Designing a minibinder against a bacterial CBS domain-containing protein

Target sequence: MKVASILKVKGTTVETTPPRTSIATSARLLRDKHIGALVVSEDGIGVLGIITERDIVHGLADRGPSLLDLPVSLVMTRAPVTCTPDDDIQTVMSQMTRRRLRHLPVVVGGRLQGIVSIGDVVKHRLDELETEANVLRDAFLARQ

Starting binder sequence: MSQMLKDLLELLEEYMEEDGATKEEAKEIIKEVIDDPEDIKELEKEVDKISPKVKKKLAKRKNN

Co-folded model of the target and the binder:
């Protein structure tokens, strides 16, 4: 299994935001798009950092409501660990668990291709197993 | 418990053991992946049964 399989389902469109975007705007974008992380990028191609729902929650706990007016660049994780579409999902999961990372930007030749989460990896594996179970169930029912 | 739920539980157990992920972190993943409330409850009960492995941090290096 490769990261490319996850991107095929999610699409290669990744949600990005400029580094001067406020935390308040970033939180609204995360909510409205139903995503847990944004890639911070000037041009949608280069990766400056990553900002997550978890980062915002922790930032609010640390700094209080004044966090909401700060630019995302002051809160984001800089130089995040990345992966490629050709990376194996099991290798990516091992990297994420060992480094305690919940999201990885997907990058080829310095160019952003997407983003994967630990939930994406687990869900893709479970969807494959469910498909296998459905095939077996359908074969059983056909014998009736 | 379905084989799918058993496979998820095994992955979560590895996550907790290998990286010291908390029970709360494992439960967050369950809720992200599983839609059925009864399956969520069942998995959360199983996660609560997993022994803490907090003393394995030093022993997890492959250069024992």
């Amino acid at each position: 299994m490769k990261v490319a399989s996850i991107l095929k389902v999610k699409g290669t469109t990744v949600e990005t935001t400029p580094p001067r975007t406020s935390i308040a705007t970033s939180a609204r974008l995360l909510r409205d798009k139903h995503i847990g992380a944004l890639v911070v990028s000037e041009d949608g191609i280069g990766v400056l950092g990553i900002i997550t729902e978890r980062d915002i929650v922790h930032g609010l706990a640390d700094r209080g409501p004044s966090l909401l007016d700060l630019p995302v660049s002051l809160v984001m994780t800089r130089a995040p660990v990345t992966c490629t579409p050709d990376d194996d999902i099991q290798t990516v999961m091992s990297q994420m668990t060992r480094r305690r990372l919940r999201h990885l930007p997907v990058v080829v030749g310095g160019r952003l291709q997407g983003i994967v989460s630990i939930g994406d990896v687990v869900k893709h594996r479970l969807d494959e197993l469910e498909t296998e179970a459905n095939v077996l169930r359908d074969a059983f029912l056909a014998r009736q | 418990m379905s084989q799918m739920l058993k496979d998820l539980l095994e992955l979560l157990e590895e996550y907790m053991e290998e990286d010291g992920a908390t029970k709360e972190e494992a439960k967050e993943i369950i809720k992200e992946v599983i839609d059925d409330p009864e399956d969520i409850k069942e998995l959360e009960k199983e996660v609560d049964k997993i022994s803490p492995k907090v003393k394995k941090k030093l022993a997890k290096r492959k250069n024992n």

All structures and binding effects here are evaluated in silico, so they are predictions rather than measurements.

Problem. What happens when the binder's first helix receives D7L/D19Y?

Solution. Computed binding goes up, and both mutations are kept. The starting binder has no reliable placement, but now its Leu7 rests against the target's Leu129 and Glu130, and its Tyr19 against Ser94 and Thr97. Trading short, charged side chains for larger, greasier ones probably supplies surface to bury, though their separate contributions are unknown.

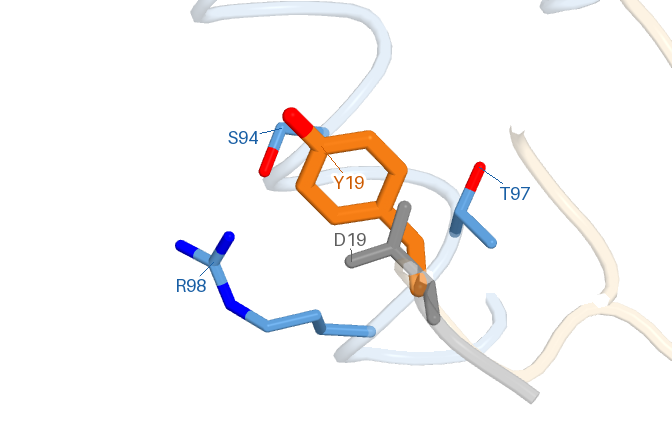
D19Y near target Ser94, Thr97 and Arg98, with the old binder laid onto the new pose, the old side chain gray, the new one orange and target residues blue. These views use one predicted model apiece and draw its polar contacts as dashes; the description keeps to bonds found in a majority of the models.

Problem. What does Y15W, also in the first helix, do?

Solution. Computed binding stays about level, so Tyr15 remains. Tyrosine touches target Met93, while the larger tryptophan also reaches Ile118 and Thr97, hydrogen bonding to the latter. Binder Glu25 stops lying against target Arg100, which may offset the gain.

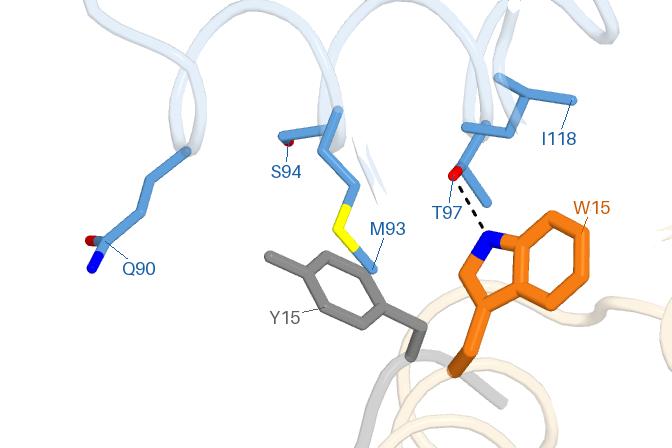
Y15W with target Gln90, Met93, Ser94, Thr97 and Ile118.

Problem. How does P52K, in the third helix, fare?

Solution. It is computed to be favorable and is carried forward. Neither residue steadily touches the target, so contacts do not explain this. Lysine suits a helix better than proline generally does and may steady the binder's fold.

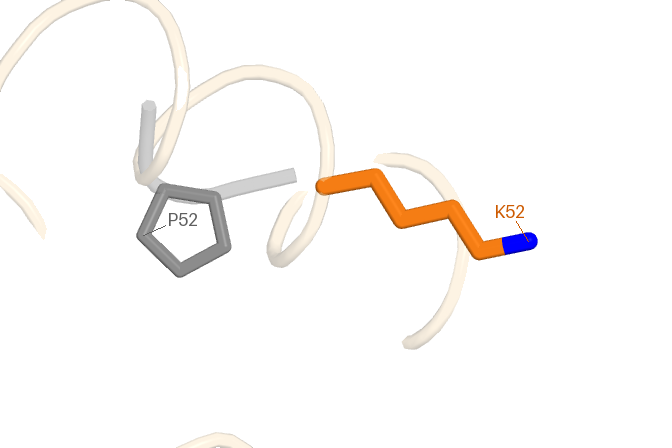
P52K, with the old binder laid onto the new pose and no target residue close enough to draw.

Problem. What follows from M4R, near the start of the first helix?

Solution. The modelled interaction gets stronger, and Arg4 stays. Methionine lies against target Leu126. Arginine keeps that contact, extends along Glu130 and forms salt bridges with Asp127 and Glu130. Its long stem and positive tip seem well matched to a leucine bordered by acids.

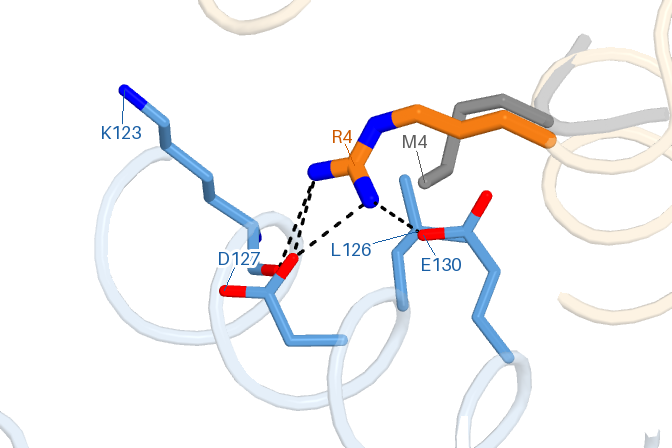
M4R with target Lys123, Leu126, Asp127 and Glu130.

Problem. How does R4Y/Y19D compare with the best design so far?

Solution. Computed binding goes down, and the pair is dropped. Tyr4 still meets target Leu126 but gives up the salt bridges. Asp19 stays against Thr97 and Arg98, now pairing with the arginine's charge, but leaves Ser94. The new salt bridge apparently cannot make up for the combined losses.

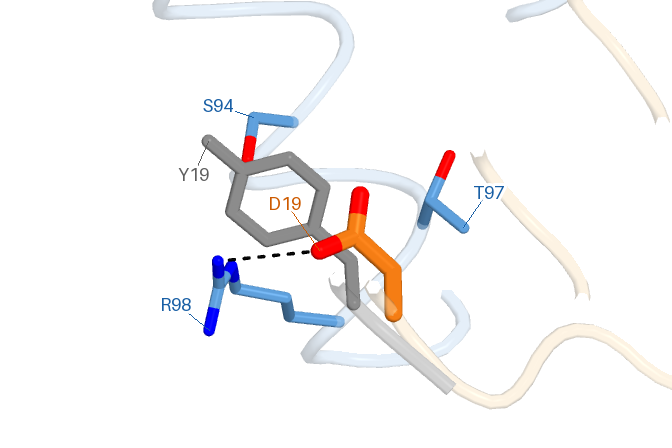
Y19D with target Ser94, Thr97 and Arg98.

Problem. What comes of Q3N/E28Q/V33Y, spanning the first two helices?

Solution. The modelled interaction gets far weaker, and the design is set aside with no dependable pose. Beforehand, binder Gln3 hydrogen bonds to target Asn134, Glu28 forms salt bridges with Arg54 and Arg102, and Val33 sits against Val122. Shorter reach, lost charge or added bulk could each be responsible.

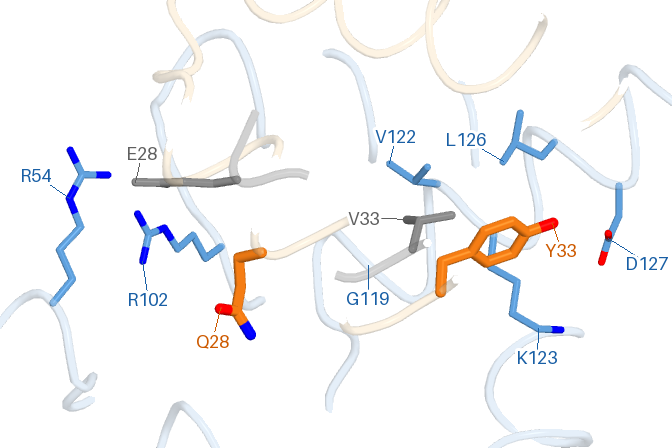
V33Y and E28Q with target Arg54, Arg102, Gly119, Val122, Lys123, Leu126 and Asp127.

Problem. What is the effect of E28D, in the second helix?

Solution. There is little computed change, and Glu28 is retained. The shorter aspartate keeps the salt bridge to target Arg54 and loses the one to Arg102, suggesting that either acid can serve beside these arginines.

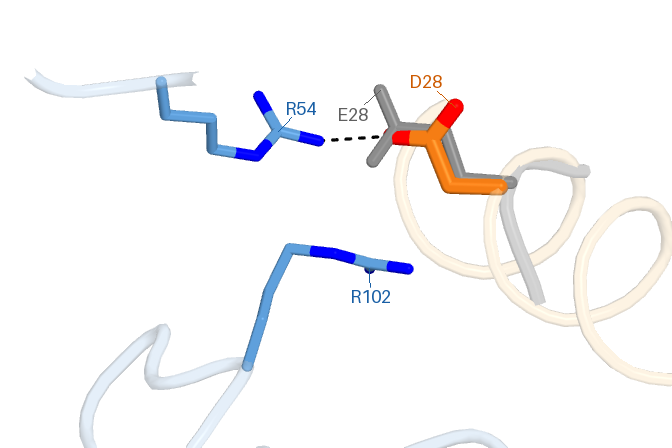
E28D with target Arg54 and Arg102.

Problem. What happens when Y15W is combined with V33L?

Solution. The pair is computed to be favorable and becomes the best design so far. Tyr15 by now touches target Met93, Ser94 and Thr97; Trp15 trades Ser94 for Ile118 and moves its hydrogen bond from Ser94 to Thr97. Leu33 meets Lys123 where valine met Val122.

Nearby, binder Leu11 leaves Met93 and gains Leu126, Tyr19 picks up Met93, and Glu32 loses its hydrogen bond to the backbone of target Gly119. Y15W alone made little difference in an earlier background, so the gain may come from Leu33, the combination or the changed setting.

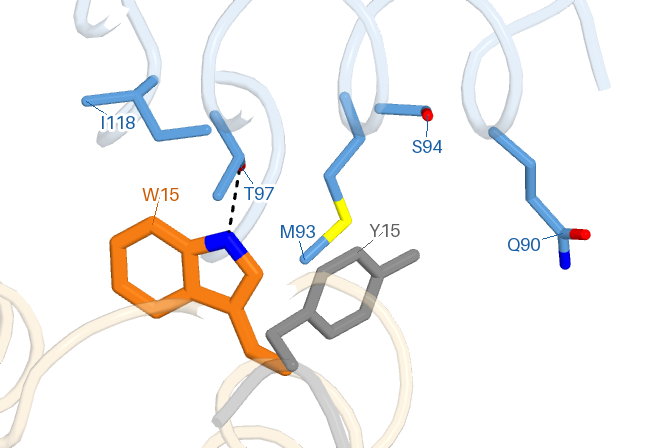
Y15W with target Gln90, Met93, Ser94, Thr97 and Ile118.

Problem. How does L8M/L11W/G20D, in the first helix and the following loop, fare?

Solution. Computed binding drops sharply, and none of these is kept. Met8 preserves the contact with target Leu126, and Asp20 the backbone hydrogen bond to Arg100. Trp11, however, leaves the leucine's place on Arg125 and Leu126 for Met93, Thr97, Ile118 and Val122. It takes over the Thr97 hydrogen bond from binder Trp15, which also loses Met93. The tryptophans seem to compete for one site, although the other mutations may contribute.

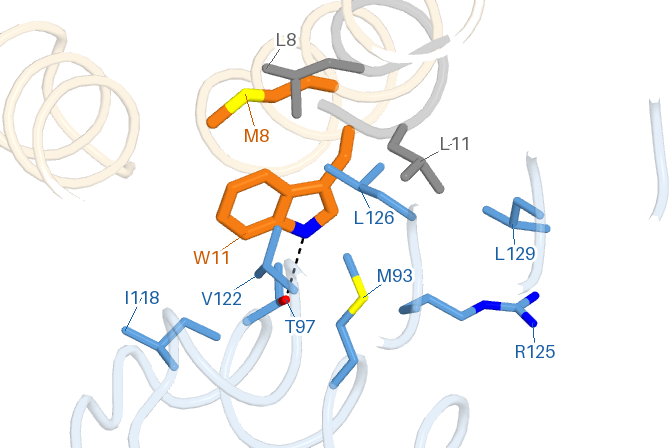
L11W and L8M with target Met93, Thr97, Ile118, Val122, Arg125, Leu126 and Leu129.

Problem. What does K62A, near the binder's C-terminus, do?

Solution. The modelled interaction is essentially unchanged, and Lys62 stays. Neither side chain has a lasting contact with the target, consistent with a position outside the interface.

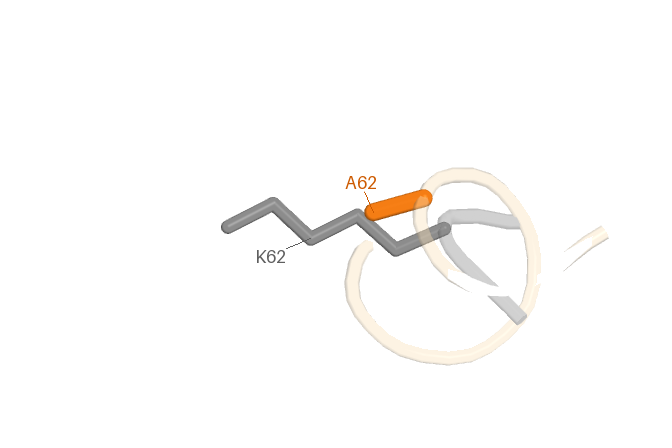
K62A, with no target residue close enough to draw.

Problem. What follows from R4E/W15H in the first helix?

Solution. The pair is computed to be strongly unfavorable and is discarded. Arg4 pairs with target Asp127 and Glu130, despite lying near the positive Lys123. Glu4 loses those bridges and the Leu126 contact, and puts negative charge beside Asp127. His15 keeps Met93 and the Thr97 hydrogen bond but touches Ser94 instead of Ile118. Repulsion and a smaller ring could both matter.

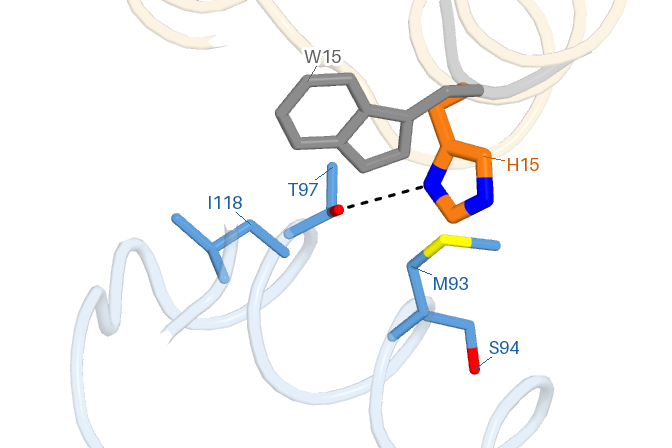
W15H with target Met93, Ser94, Thr97 and Ile118.

Problem. How does R4N/A21H, in the first helix and the loop, compare?

Solution. Computed binding falls a long way, no trustworthy pose emerges, and neither mutation is kept. Short, neutral asparagine cannot reproduce the salt bridges of Arg4. Ala21 only grazes target Thr97 and Arg100, and histidine might crowd that spot, but the effects cannot be separated.

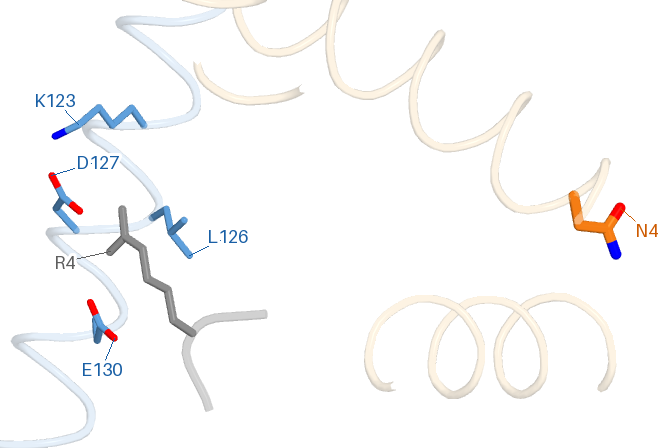
R4N, with the variant laid onto the earlier design's pose, near target Lys123, Leu126, Asp127 and Glu130.

Problem. What comes of L8F/I29V/E42M, one mutation in each helix?

Solution. The modelled interaction gets stronger, and all three are carried forward. Phe8 covers target Leu126 as leucine did. Val29 keeps Val122 but releases Ile118, and position 42 has no steady contact either way. Binder Trp15 gains Val122, while Glu32 loses a salt bridge to Arg102. The smaller valine may let the tryptophan settle in, though no mutation is tested alone.

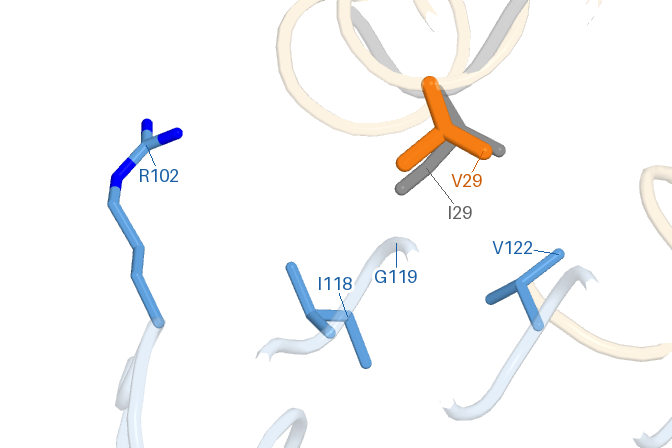
I29V with target Arg102, Ile118, Gly119 and Val122.

Problem. What is the effect of Y19F/E25D/E32S, across the first two helices?

Solution. Computed binding hardly moves, and the best design so far stands. Phe19 touches target Met93, Ser94 and Thr97 just as tyrosine does, suggesting that the ring matters more than the hydroxyl. Asp25 keeps the salt bridge to Arg100 with less side-chain contact, while binder Gly20 loses its hydrogen bond there. Glutamate or serine at 32 only brushes the target around Gly119.

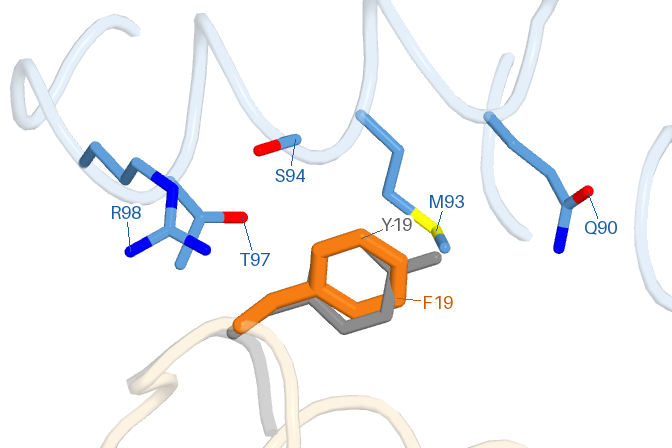
Y19F with target Gln90, Met93, Ser94, Thr97 and Arg98.

Problem. What happens with R4F/L7N/E18N, all in the first helix?

Solution. The modelled interaction gets much weaker, and the set is dropped. Phe4 retains target Leu126 but cannot pair with Asp127 or Glu130. Leu7 lies along Glu130, whereas Asn7 merely skims it and Leu126. Position 18 has no steady contact before or after, so the losses around Glu130 are the likelier cause.

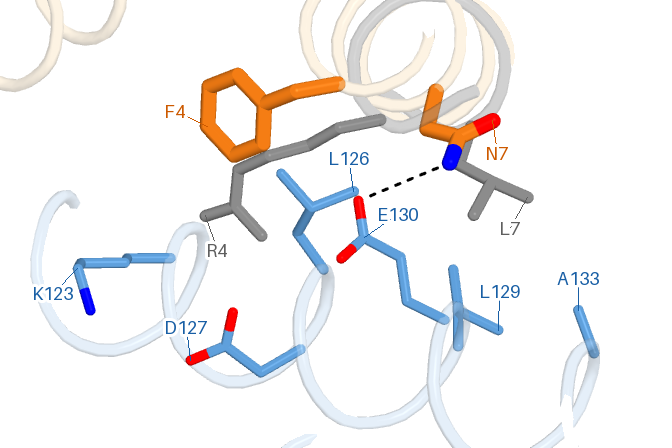
R4F and L7N with target Lys123, Leu126, Asp127, Leu129, Glu130 and Ala133.

Problem. How does W15K/E28D, in the first and second helices, fare?

Solution. It is computed to be highly unfavorable and is left behind, lacking any convincing placement. Trp15 covers target Met93, Thr97, Ile118 and Val122, and Glu28 pairs with Arg102. Since E28D alone was tolerated earlier, suspicion falls on replacing a broad ring with a charged lysine on a largely nonpolar patch.

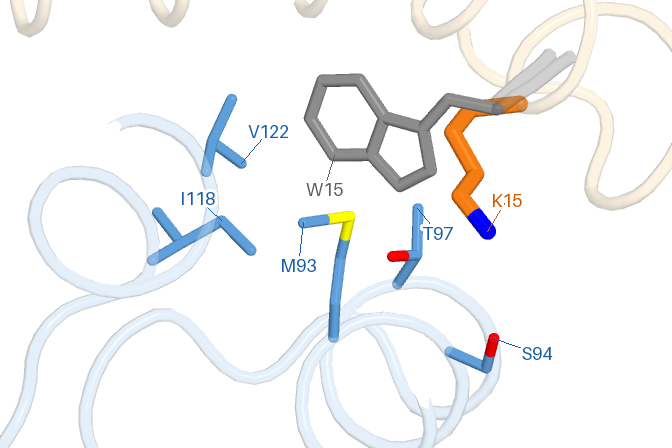
W15K with target Met93, Ser94, Thr97, Ile118 and Val122.

Problem. What does Q3M/L33E, in the same two helices, do?

Solution. Computed binding goes down, so Gln3 and Leu33 remain. Glutamine here hydrogen bonds to target Arg137, while methionine only brushes Glu130, Ala133 and Asn134. Glu33 lies against Lys123 as leucine does, but forms no salt bridge despite the opposite charge. Either the missing hydrogen bond or the reduced nonpolar surface could explain the decline.

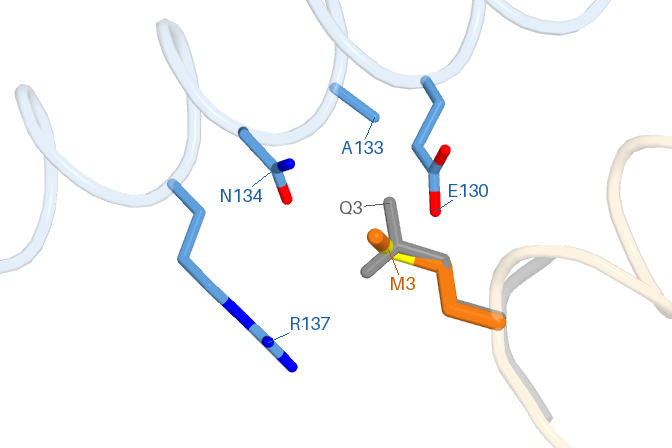
Q3M with target Glu130, Ala133, Asn134 and Arg137.

Problem. What follows from L11S, midway along the first helix?

Solution. The modelled interaction gets weaker, and Leu11 is retained. Leucine nestles against target Arg125, Leu126 and Leu129, which serine scarcely reaches. Binder Trp15 also loses its close fit against Thr97. New contacts, including a salt bridge from binder Glu14 to Arg125, apparently do not replace the nonpolar bulk.

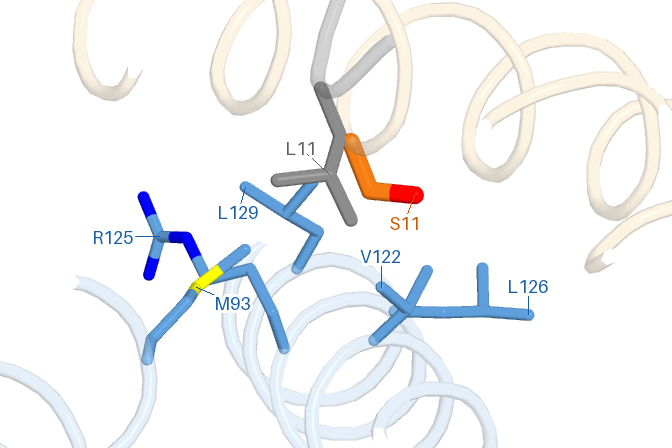
L11S with target Met93, Val122, Arg125, Leu126 and Leu129.

The best design overall carries M4R/D7L/L8F/Y15W/D19Y/I29V/V33L/E42M/P52K. Its computed binding is far stronger than that of the start, and its interface is predicted with confidence.

Its sequence is: MSQRLKLFLELLEEWMEEYGATKEEAKEVIKELIDDPEDIKMLEKEVDKISKKVKKKLAKRKNN

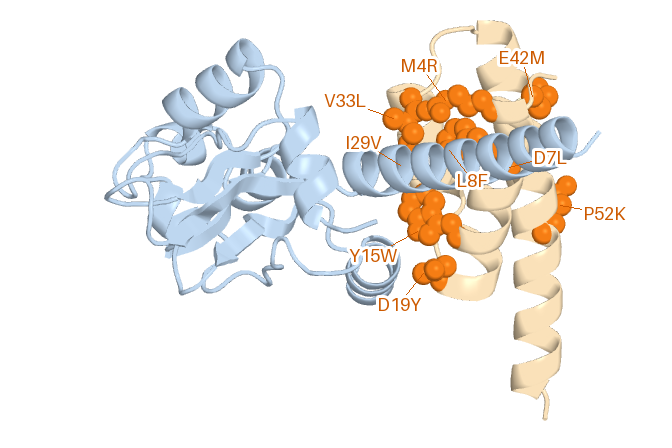
The whole final complex, with the target pale blue, the binder pale orange and side chains that differ from the start as orange spheres.

The predictions favor a binder whose first helix lays nonpolar side chains across the target's helices. That means leucine at 7 along target Glu130, phenylalanine at 8 on Leu126, and leucine at 11 against Arg125, Leu126 and Leu129. It continues with a large aromatic at 15 over Met93, Thr97, Ile118 and Val122, and tyrosine or phenylalanine at 19 by Ser94. From the second helix, Val29 meets Val122 and Leu33 meets Lys123.

Around this core, the predictions favor complementary polar groups: arginine at 4 for target Asp127 and Glu130, glutamine at 3 for Arg137, and acids at 25 and 28 for the arginine cluster that includes Arg100 and Arg102. They disfavor serine at 11 and, on the evidence of combined mutations, replacing Arg4, putting lysine or histidine at 15, or adding a competing tryptophan at 11.